# A nanobody against the helical face of ZapA

A tyrosine, ringed by leucines, a histidine and a lysine, sits on a helical face of ZapA, a cell division protein from Porphyromonas. That face is the target of this nanobody.

Target sequence: MASAVSANTSNTPRSPKPYNKLDITVKVGGEVISLKIDREDEGAIRSGAVALSRVLELYRRKYGEAETTEADLLRYTALHFASIVEDARLKAEDQALGIRLERLRDKLDEVLYPHPKD

Starting nanobody: QVKLQQSGGGLVQPGGSLRLSCAASESIRTALFVGWYRQAPGNQRELVATIDRIGLTKYADSVKGRFTISRDNAKNTVYLQMNNLEPGDTAVYYCNLEGFGSPTDYYEYWGQGTQVTVSS

A model of the two together, with the target as the first chain:
Amino acid sequence: MASAVSANTSNTPRSPKPYNKLDITVKVGGEVISLKIDREDEGAIRSGAVALSRVLELYRRKYGEAETTEADLLRYTALHFASIVEDARLKAEDQALGIRLERLRDKLDEVLYPHPKD
Amino acid sequence: QVKLQQSGGGLVQPGGSLRLSCAASESIRTALFVGWYRQAPGNQRELVATIDRIGLTKYADSVKGRFTISRDNAKNTVYLQMNNLEPGDTAVYYCNLEGFGSPTDYYEYWGQGTQVTVSS
Repeated sequence: MASAVSANTSNTPRSPKPYNKLDITVKVGGEVISLKIDREDEGAIRSGAVALSRVLELYRRKYGEAETTEADLLRYTALHFASIVEDARLKAEDQALGIRLERLRDKLDEVLYPHPKD
Repeated sequence: QVKLQQSGGGLVQPGGSLRLSCAASESIRTALFVGWYRQAPGNQRELVATIDRIGLTKYADSVKGRFTISRDNAKNTVYLQMNNLEPGDTAVYYCNLEGFGSPTDYYEYWGQGTQVTVSS
């Protein structure tokens, strides 16, 4: 763990450094991970670490007996989240296509049925 | 708040079949586990079958090979097909839905229960 030895020791400055970068640690499935991230991503990364750990624990409680390995539980957890992300992406693409098709239809109507001249 | 409406129970002779249904008032697509539990008088509620969001199933040893769980996300419904029923299957059956909302808040919902009675 290469963590906190690194309390940022700069006691200065006005010197320019990335105002939006953060050094954080998160706990994922019982393990600590050290990250340097954009400030605007902190909420999602922390929430994701918590969500992953909670889903993993529920899988462990439901399936963690017999021959199911910790690696299997991690794979189930990862697929669960990956499929949610992919489902959202595919739906967003379908919505974007639908909007583009509606715009094309409207433009075709203007070409095919223009307002008559006086 | 999700509401779970159960149907399909009743009285059946040993060796018979029943199909239980549990219809949810909202989408079950993102629910982590959907399943069935049962409780006979004087006993604790026990797991019968679950199916998770990615399609993995788990069955109690006492029902393996006889019961089949399935989920139909398009209809927001989970089913339990019960074949070769035995008197020991007599119980109130409850459907259950659990997962995480926004994305850290655990939730769990139960159906109202349906009686299954296996007697000659």

The structures are computed, and every effect on binding comes from a calculation rather than an experiment. Each candidate mutates the baseline, the best design so far. Numbering runs sequentially along each chain, not by an antibody scheme. Mutated residues belong to the nanobody, and those they touch belong to ZapA.

## Aspartate 52 to asparagine, phenylalanine 100 to isoleucine

Asp52 in CDR2 hydrogen-bonds to Tyr59, and Phe100 in CDR3 lies against Arg54, Val55 and Leu58. What happens when both change?

Predicted affinity is about the same, so the baseline stays. Asn52 bonds to Tyr63 instead, and Ile100 only grazes Val55 and Leu58. A new salt bridge from the nanobody's Lys58 to Glu65 may offset the looser packing.

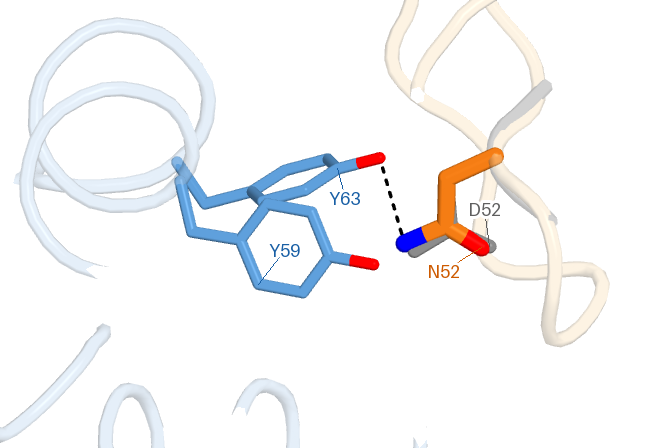
Aspartate 52 to asparagine near Tyr59 and Tyr63, with the old side chain gray, the new one orange and target residues blue. Only one of the repeated predictions is pictured each time, with dashes for its possible hydrogen bonds; only those that persist from model to model count as bonds in the text.

## Leucine 32 to valine, arginine 53 to histidine

Leu32 in CDR1 touches Val55, Leu58, Tyr59 and His80, while Arg53 in CDR2 bonds to His80 and Ser83 and rests on Ile84. How do shorter side chains fare?

Predicted affinity hardly moves, and neither is kept. Val32 loses His80, but His53 preserves most of arginine's contacts, probably because it too can both pack and hydrogen-bond.

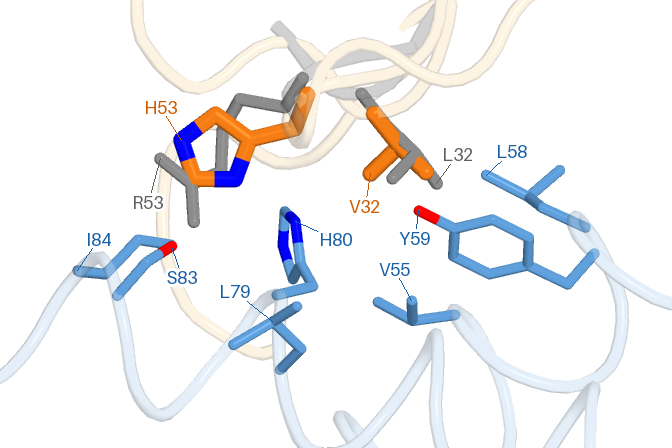
Leucine 32 to valine and arginine 53 to histidine, with Val55, Tyr59, His80 and Ser83.

## Phenylalanine 33 to tyrosine, arginine 53 to glycine

Phe33 in CDR1 nestles among Leu58, Tyr59, Lys62 and Tyr63. What if it gains a hydroxyl while Arg53 gives up the side chain that reaches His80, Ser83 and Ile84?

Predicted affinity is lower, and no reliable binding arrangement emerges. Crowding at 33 or the missing side chain at 53 could be responsible.

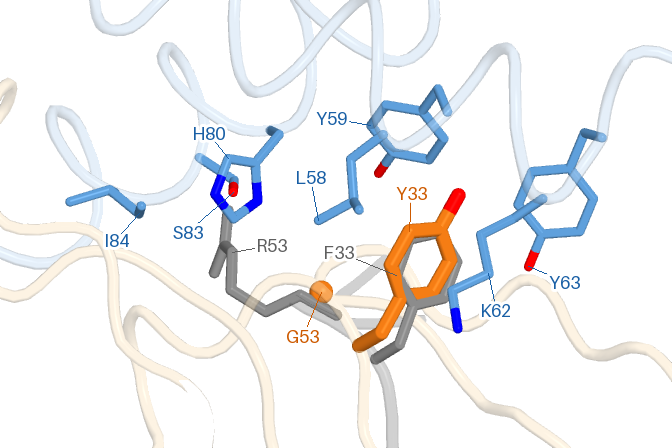
Phenylalanine 33 to tyrosine and arginine 53 to glycine, with Tyr59, Tyr63, His80 and Ile84.

## Phenylalanine 100 to proline, threonine 104 to arginine

In CDR3, Phe100 covers Arg54, Val55 and Leu58, and Thr104 touches Val50 and bonds to Arg54 through its backbone. What does replacing both do?

Predicted affinity is essentially unchanged, as is the baseline. Both new residues merely brush ZapA, suggesting that the old contacts contribute little.

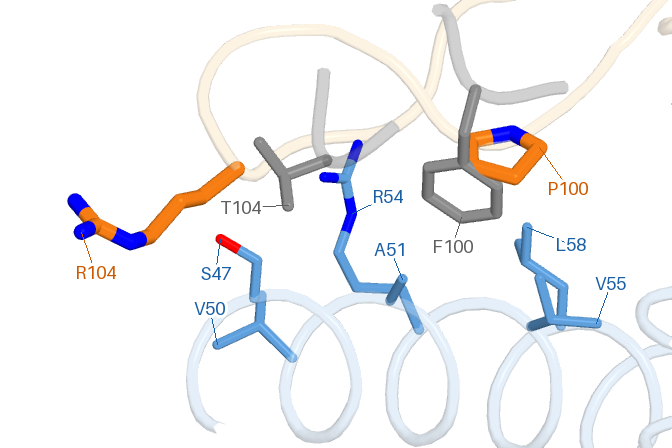
Phenylalanine 100 to proline and threonine 104 to arginine, with Val50, Arg54 and Leu58.

## Valine 34 to leucine, phenylalanine 100 to leucine

Val34 in CDR1 has no lasting contact with ZapA, whereas Phe100 meets Arg54, Val55 and Leu58. What does leucine do at each?

The pair leaves predicted affinity level and is set aside. Leu34 stays off the target, and Leu100 retains Arg54 and Leu58, so an aromatic ring seems unnecessary there.

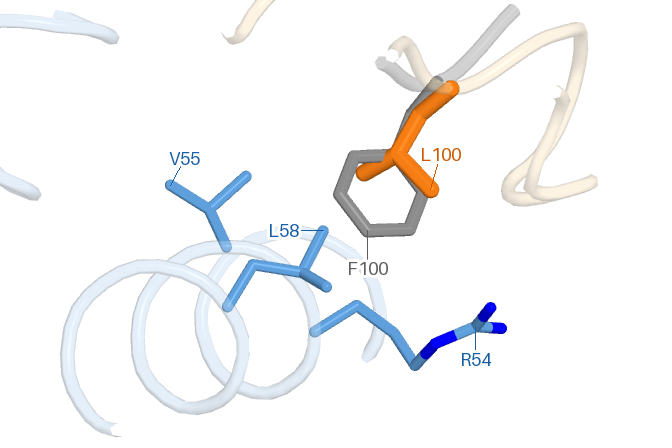
Phenylalanine 100 to leucine, with Arg54, Val55 and Leu58.

## Aspartate 52 to alanine, isoleucine 54 to valine

Asp52 bonds to Tyr59, and Ile54, also in CDR2, leans on Leu79. What follows from trimming both?

Predicted affinity is higher, making this the baseline. Ala52 still touches Tyr59, Val54 reaches Leu79 and His80, and the nanobody's Lys58 pairs with Glu65. Removing a charge from beside an aromatic ring may avoid the cost of stripping away its water, though neither mutation is tested alone.

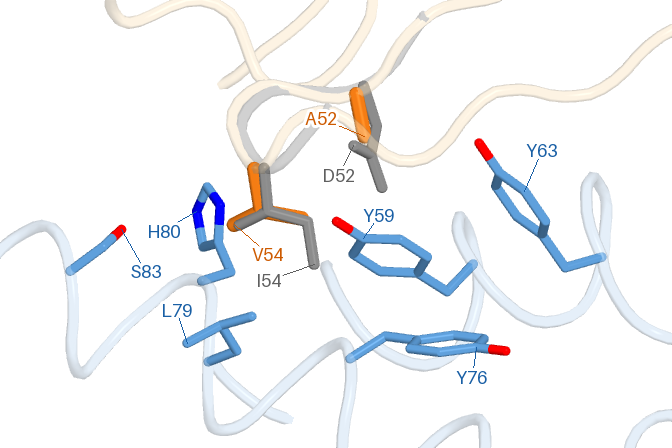
Aspartate 52 to alanine and isoleucine 54 to valine, with Tyr59, Leu79 and His80.

## Arginine 53 to leucine, lysine 58 to aspartate

Arg53 now rests on Ile84, and CDR2's Lys58 lies along Tyr63 and pairs with Glu65. What if both positive charges go?

Predicted affinity is far lower, and the complex cannot be modelled with confidence. Asp58 would plausibly repel Glu65, and leucine at 53 offers no side-chain hydrogen bonds.

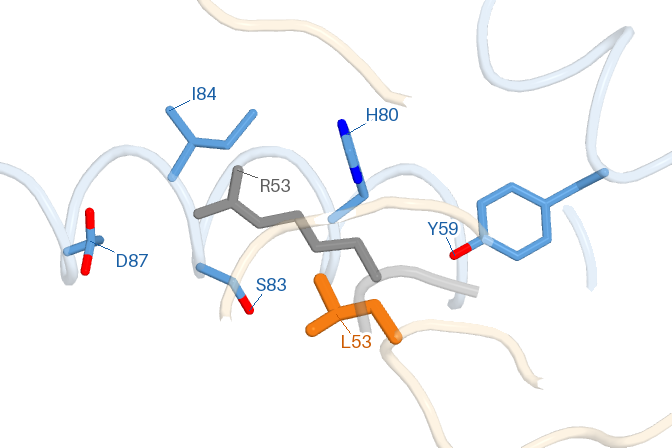
Arginine 53 to leucine, with His80, Ser83, Ile84 and Asp87.

## Threonine 30 to aspartate, valine 54 to isoleucine

Thr30 in CDR1 makes no steady contact, and Val54 touches Leu79 and His80. How does a new acid combine with the original isoleucine?

Higher predicted affinity earns this candidate the baseline. Ile54 now spans Tyr59, Tyr76, Leu79 and His80. Asp30 sits near the like-charged Asp87, so fuller packing is the likelier explanation, although the two are not separated.

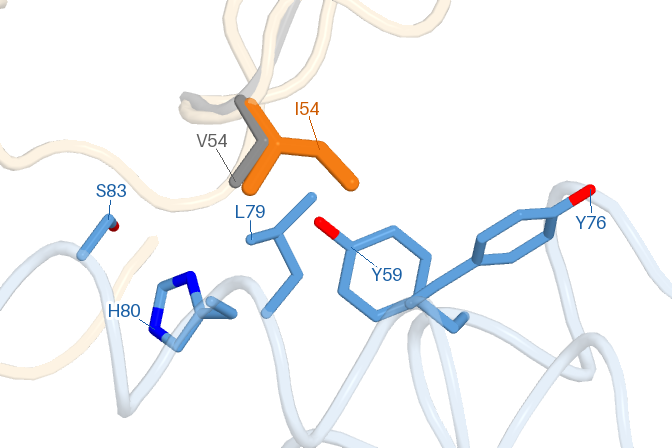
Valine 54 to isoleucine, with Tyr59, Tyr76, Leu79 and His80.

## Phenylalanine 33 to leucine, alanine 52 to leucine

Phe33 contacts Leu58, Tyr59, Lys62 and Tyr63, and Ala52 touches Tyr59. How do leucines compare?

They give lower predicted affinity. Leu33 loses both tyrosines, which Leu52 now touches, and the nanobody's Ile54 loses Tyr59. Leucine at 52 seems unable to stand in for the lost ring.

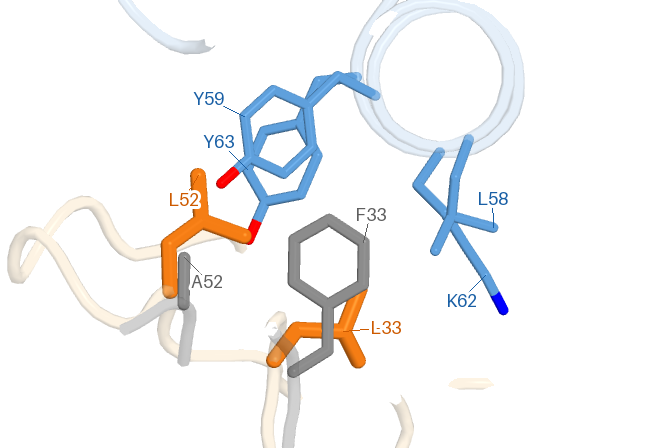
Phenylalanine 33 to leucine and alanine 52 to leucine, with Leu58, Tyr59, Lys62 and Tyr63.

## Arginine 53 to serine, isoleucine 54 to methionine

Here Arg53 touches His80 and Ile84, bonds to Ser83 and pairs with Asp87, while Ile54 sits among Tyr59, Tyr76, Leu79 and His80. What comes of exchanging both?

Predicted affinity ends up much lower. Ser53 manages only a hydrogen bond to His80, and Met54 loses Tyr59. Serine is probably too short to cover this stretch of helix.

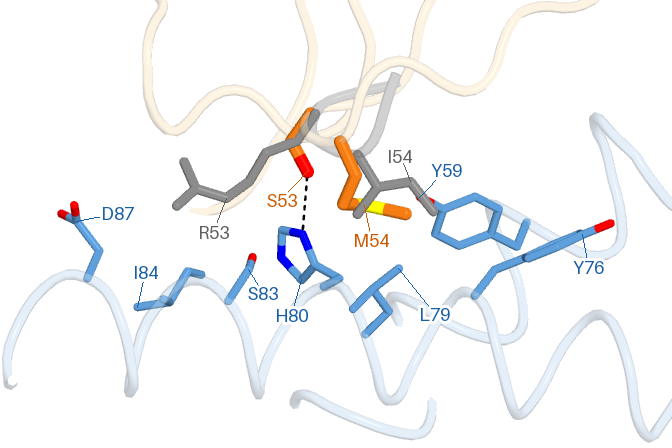
Arginine 53 to serine and isoleucine 54 to methionine, with Tyr59, Leu79, His80 and Asp87.

## Valine 34 to leucine, phenylalanine 100 to leucine, revisited

Val34 still lacks steady contact, and Phe100 still meets Arg54, Val55 and Leu58. What does this pair do with Asp30 and Ala52 in the nanobody?

This time predicted affinity is higher, and both leucines join the baseline. Their contacts are as before, while the nanobody's Ala52 gains Tyr63. A subtle reseating of the loops is possible, but the contacts do not clearly explain the gain.

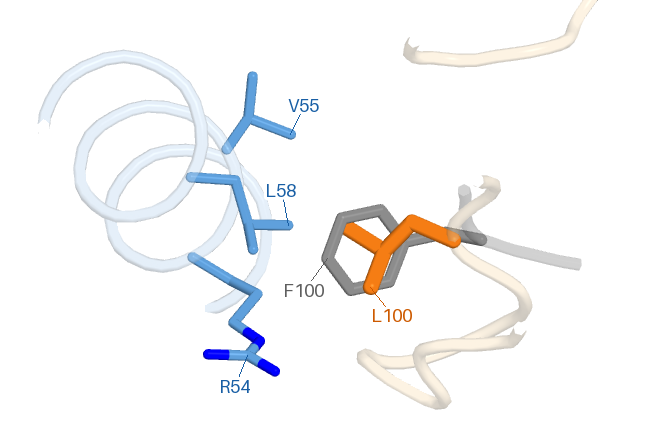
Phenylalanine 100 to leucine, beside Arg54, Val55 and Leu58.

## Arginine 29 to lysine, leucine 56 to tyrosine

Arg29 in CDR1 pairs with Asp87 near the like-charged Lys91. Leu56 in CDR2 touches Tyr63 and Tyr76, with a backbone bond to Tyr63. What do lysine and tyrosine bring?

Predicted affinity is lower. The salt bridge, packing and backbone bond all survive, leaving the decline unexplained.

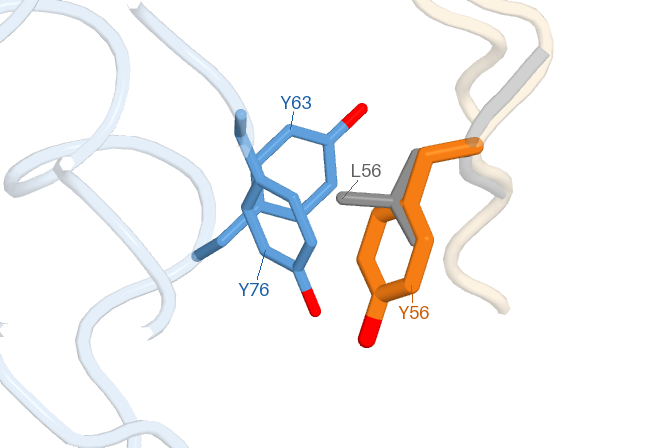
Leucine 56 to tyrosine, with Tyr63 and Tyr76.

## Leucine 32 to tyrosine, leucine 56 to proline

Leu32 now touches Leu58 and Tyr59, and Leu56 lies against Tyr63 and Tyr76. How do two ring-shaped residues fare?

The result is lower predicted affinity. Pro56 keeps leucine's contacts, but Tyr32 leaves Tyr59 for Val55 and His80, and the nanobody's Ala52 loses Tyr59 and Tyr63. The bulkier residue at 32 may displace the neighbouring loop.

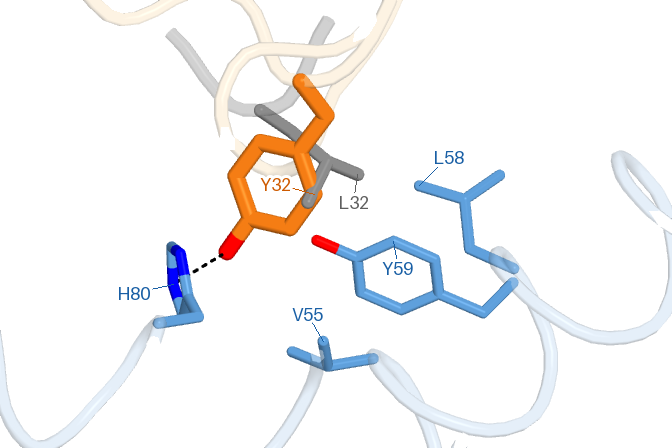
Leucine 32 to tyrosine, with Val55, Leu58, Tyr59 and His80.

## Alanine 52 to tyrosine, lysine 58 to leucine

Ala52 touches Tyr59 and Tyr63, while Lys58 lies along Tyr63 and bonds to Glu65 and the Lys62 backbone. What if one grows and the other loses its charge?

Predicted affinity is far lower. Tyr52 meets the same tyrosines, but Leu58 of the nanobody only skims ZapA, and its Phe33 loses Tyr63. Crowding and the lost salt bridge may both contribute.

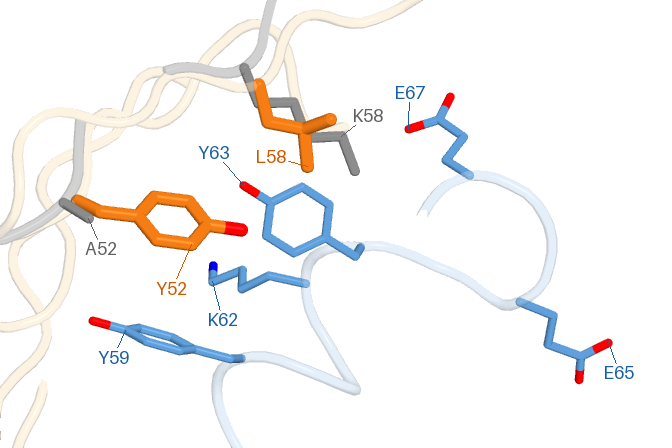
Alanine 52 to tyrosine and lysine 58 to leucine, with Tyr59, Lys62, Tyr63 and Glu65.

## Threonine 104 to alanine, tyrosine 106 to isoleucine

In CDR3, Thr104 now grazes Val50, Ala51 and Arg54, and Tyr106 rests on Leu58. What do nonpolar replacements do?

Predicted affinity comes out lower. Ala104 makes a backbone bond to Arg54 and Ile106 keeps Leu58, but the nanobody's Tyr37 and Thr50 lose Lys62, hinting at a shifted fit.

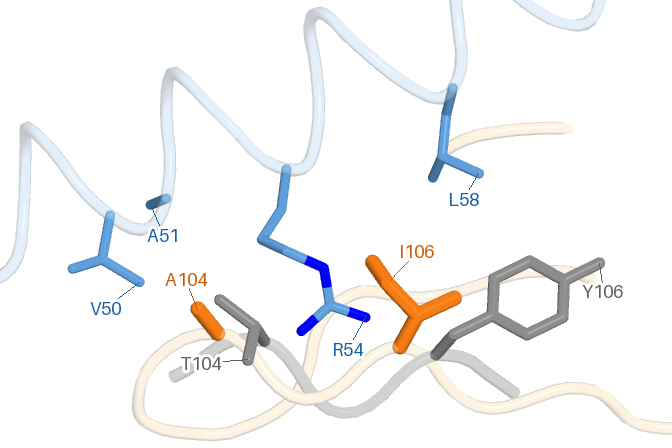
Threonine 104 to alanine and tyrosine 106 to isoleucine, with Val50, Arg54 and Leu58.

## Arginine 29 to glutamine, tyrosine 106 to methionine

Arg29 pairs with Asp87, and Tyr106 touches Leu58. What happens with neutral, flexible substitutes?

Predicted affinity is lower. Met106 still reaches Leu58, while Gln29 offers Asp87 a hydrogen bond in place of a salt bridge, which may account for part of the loss.

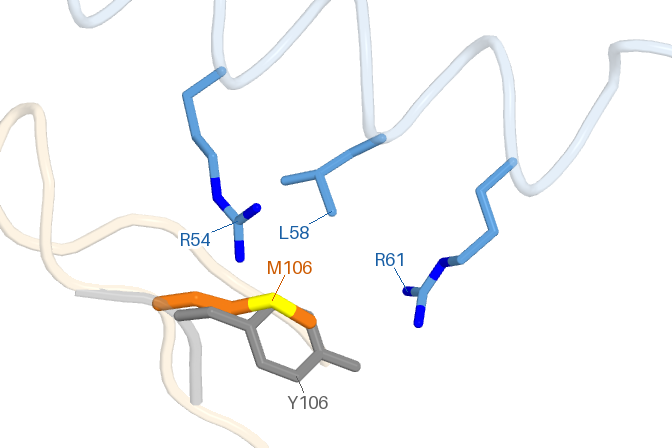
Tyrosine 106 to methionine, with Arg54, Leu58 and Arg61.

## Isoleucine 54 to leucine, threonine 104 to glycine

Ile54 contacts Tyr59, Tyr76, Leu79 and His80, and Thr104 lightly brushes Val50, Ala51 and Arg54. What do an isomer and a glycine change?

They leave predicted affinity much lower. Leu54 loses both tyrosines, suggesting that the position of the branch matters, although glycine may also loosen CDR3.

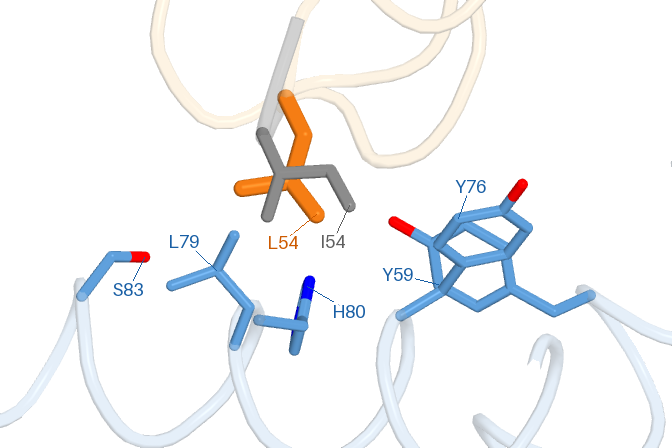
Isoleucine 54 to leucine, with Tyr59, Tyr76, Leu79 and His80.

## What ZapA wants from a binder

The best design carries threonine 30 to aspartate, valine 34 to leucine, aspartate 52 to alanine and phenylalanine 100 to leucine. Its predicted affinity is far higher than the starting design's, and its modelled interface is moderately confident.

Final nanobody: QVKLQQSGGGLVQPGGSLRLSCAASESIRDALFLGWYRQAPGNQRELVATIARIGLTKYADSVKGRFTISRDNAKNTVYLQMNNLEPGDTAVYYCNLEGLGSPTDYYEYWGQGTQVTVSS

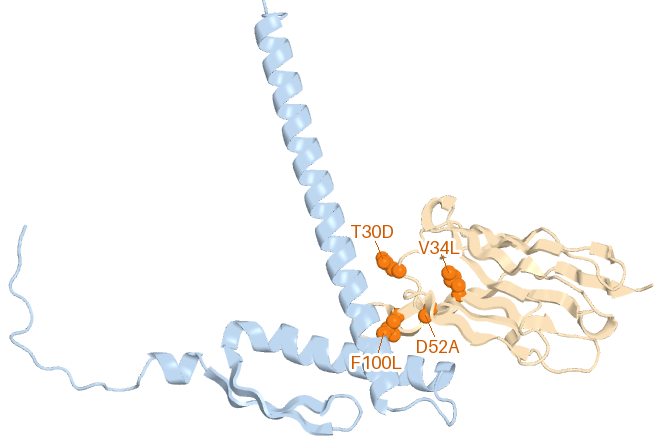
The final complex, with ZapA pale blue, the nanobody pale orange and side chains that differ from the start as orange spheres.

Because mutations come in pairs, each preference is an inference. The predictions favor a snug nonpolar centre over ZapA's Tyr59, Tyr63 and Leu79, built from the nanobody's Leu32, Phe33, Leu56, a small Ala52 and a beta-branched Ile54. Its Leu100 and Tyr106 cover ZapA's Leu58.

Around the rim, they favor long, positive side chains on the nanobody: Lys58 toward ZapA's Glu65, Arg29 toward Asp87, and Arg53 along His80, Ser83 and Ile84, where histidine also appears tolerable. ZapA's Lys62 is met by the nanobody's Glu98 and Tyr37.

The predictions argue against bulk at nanobody positions 32 and 52, replacing Phe33, leucine or methionine at 54, tiny or purely nonpolar residues at 53, and removing the positive charge at 58.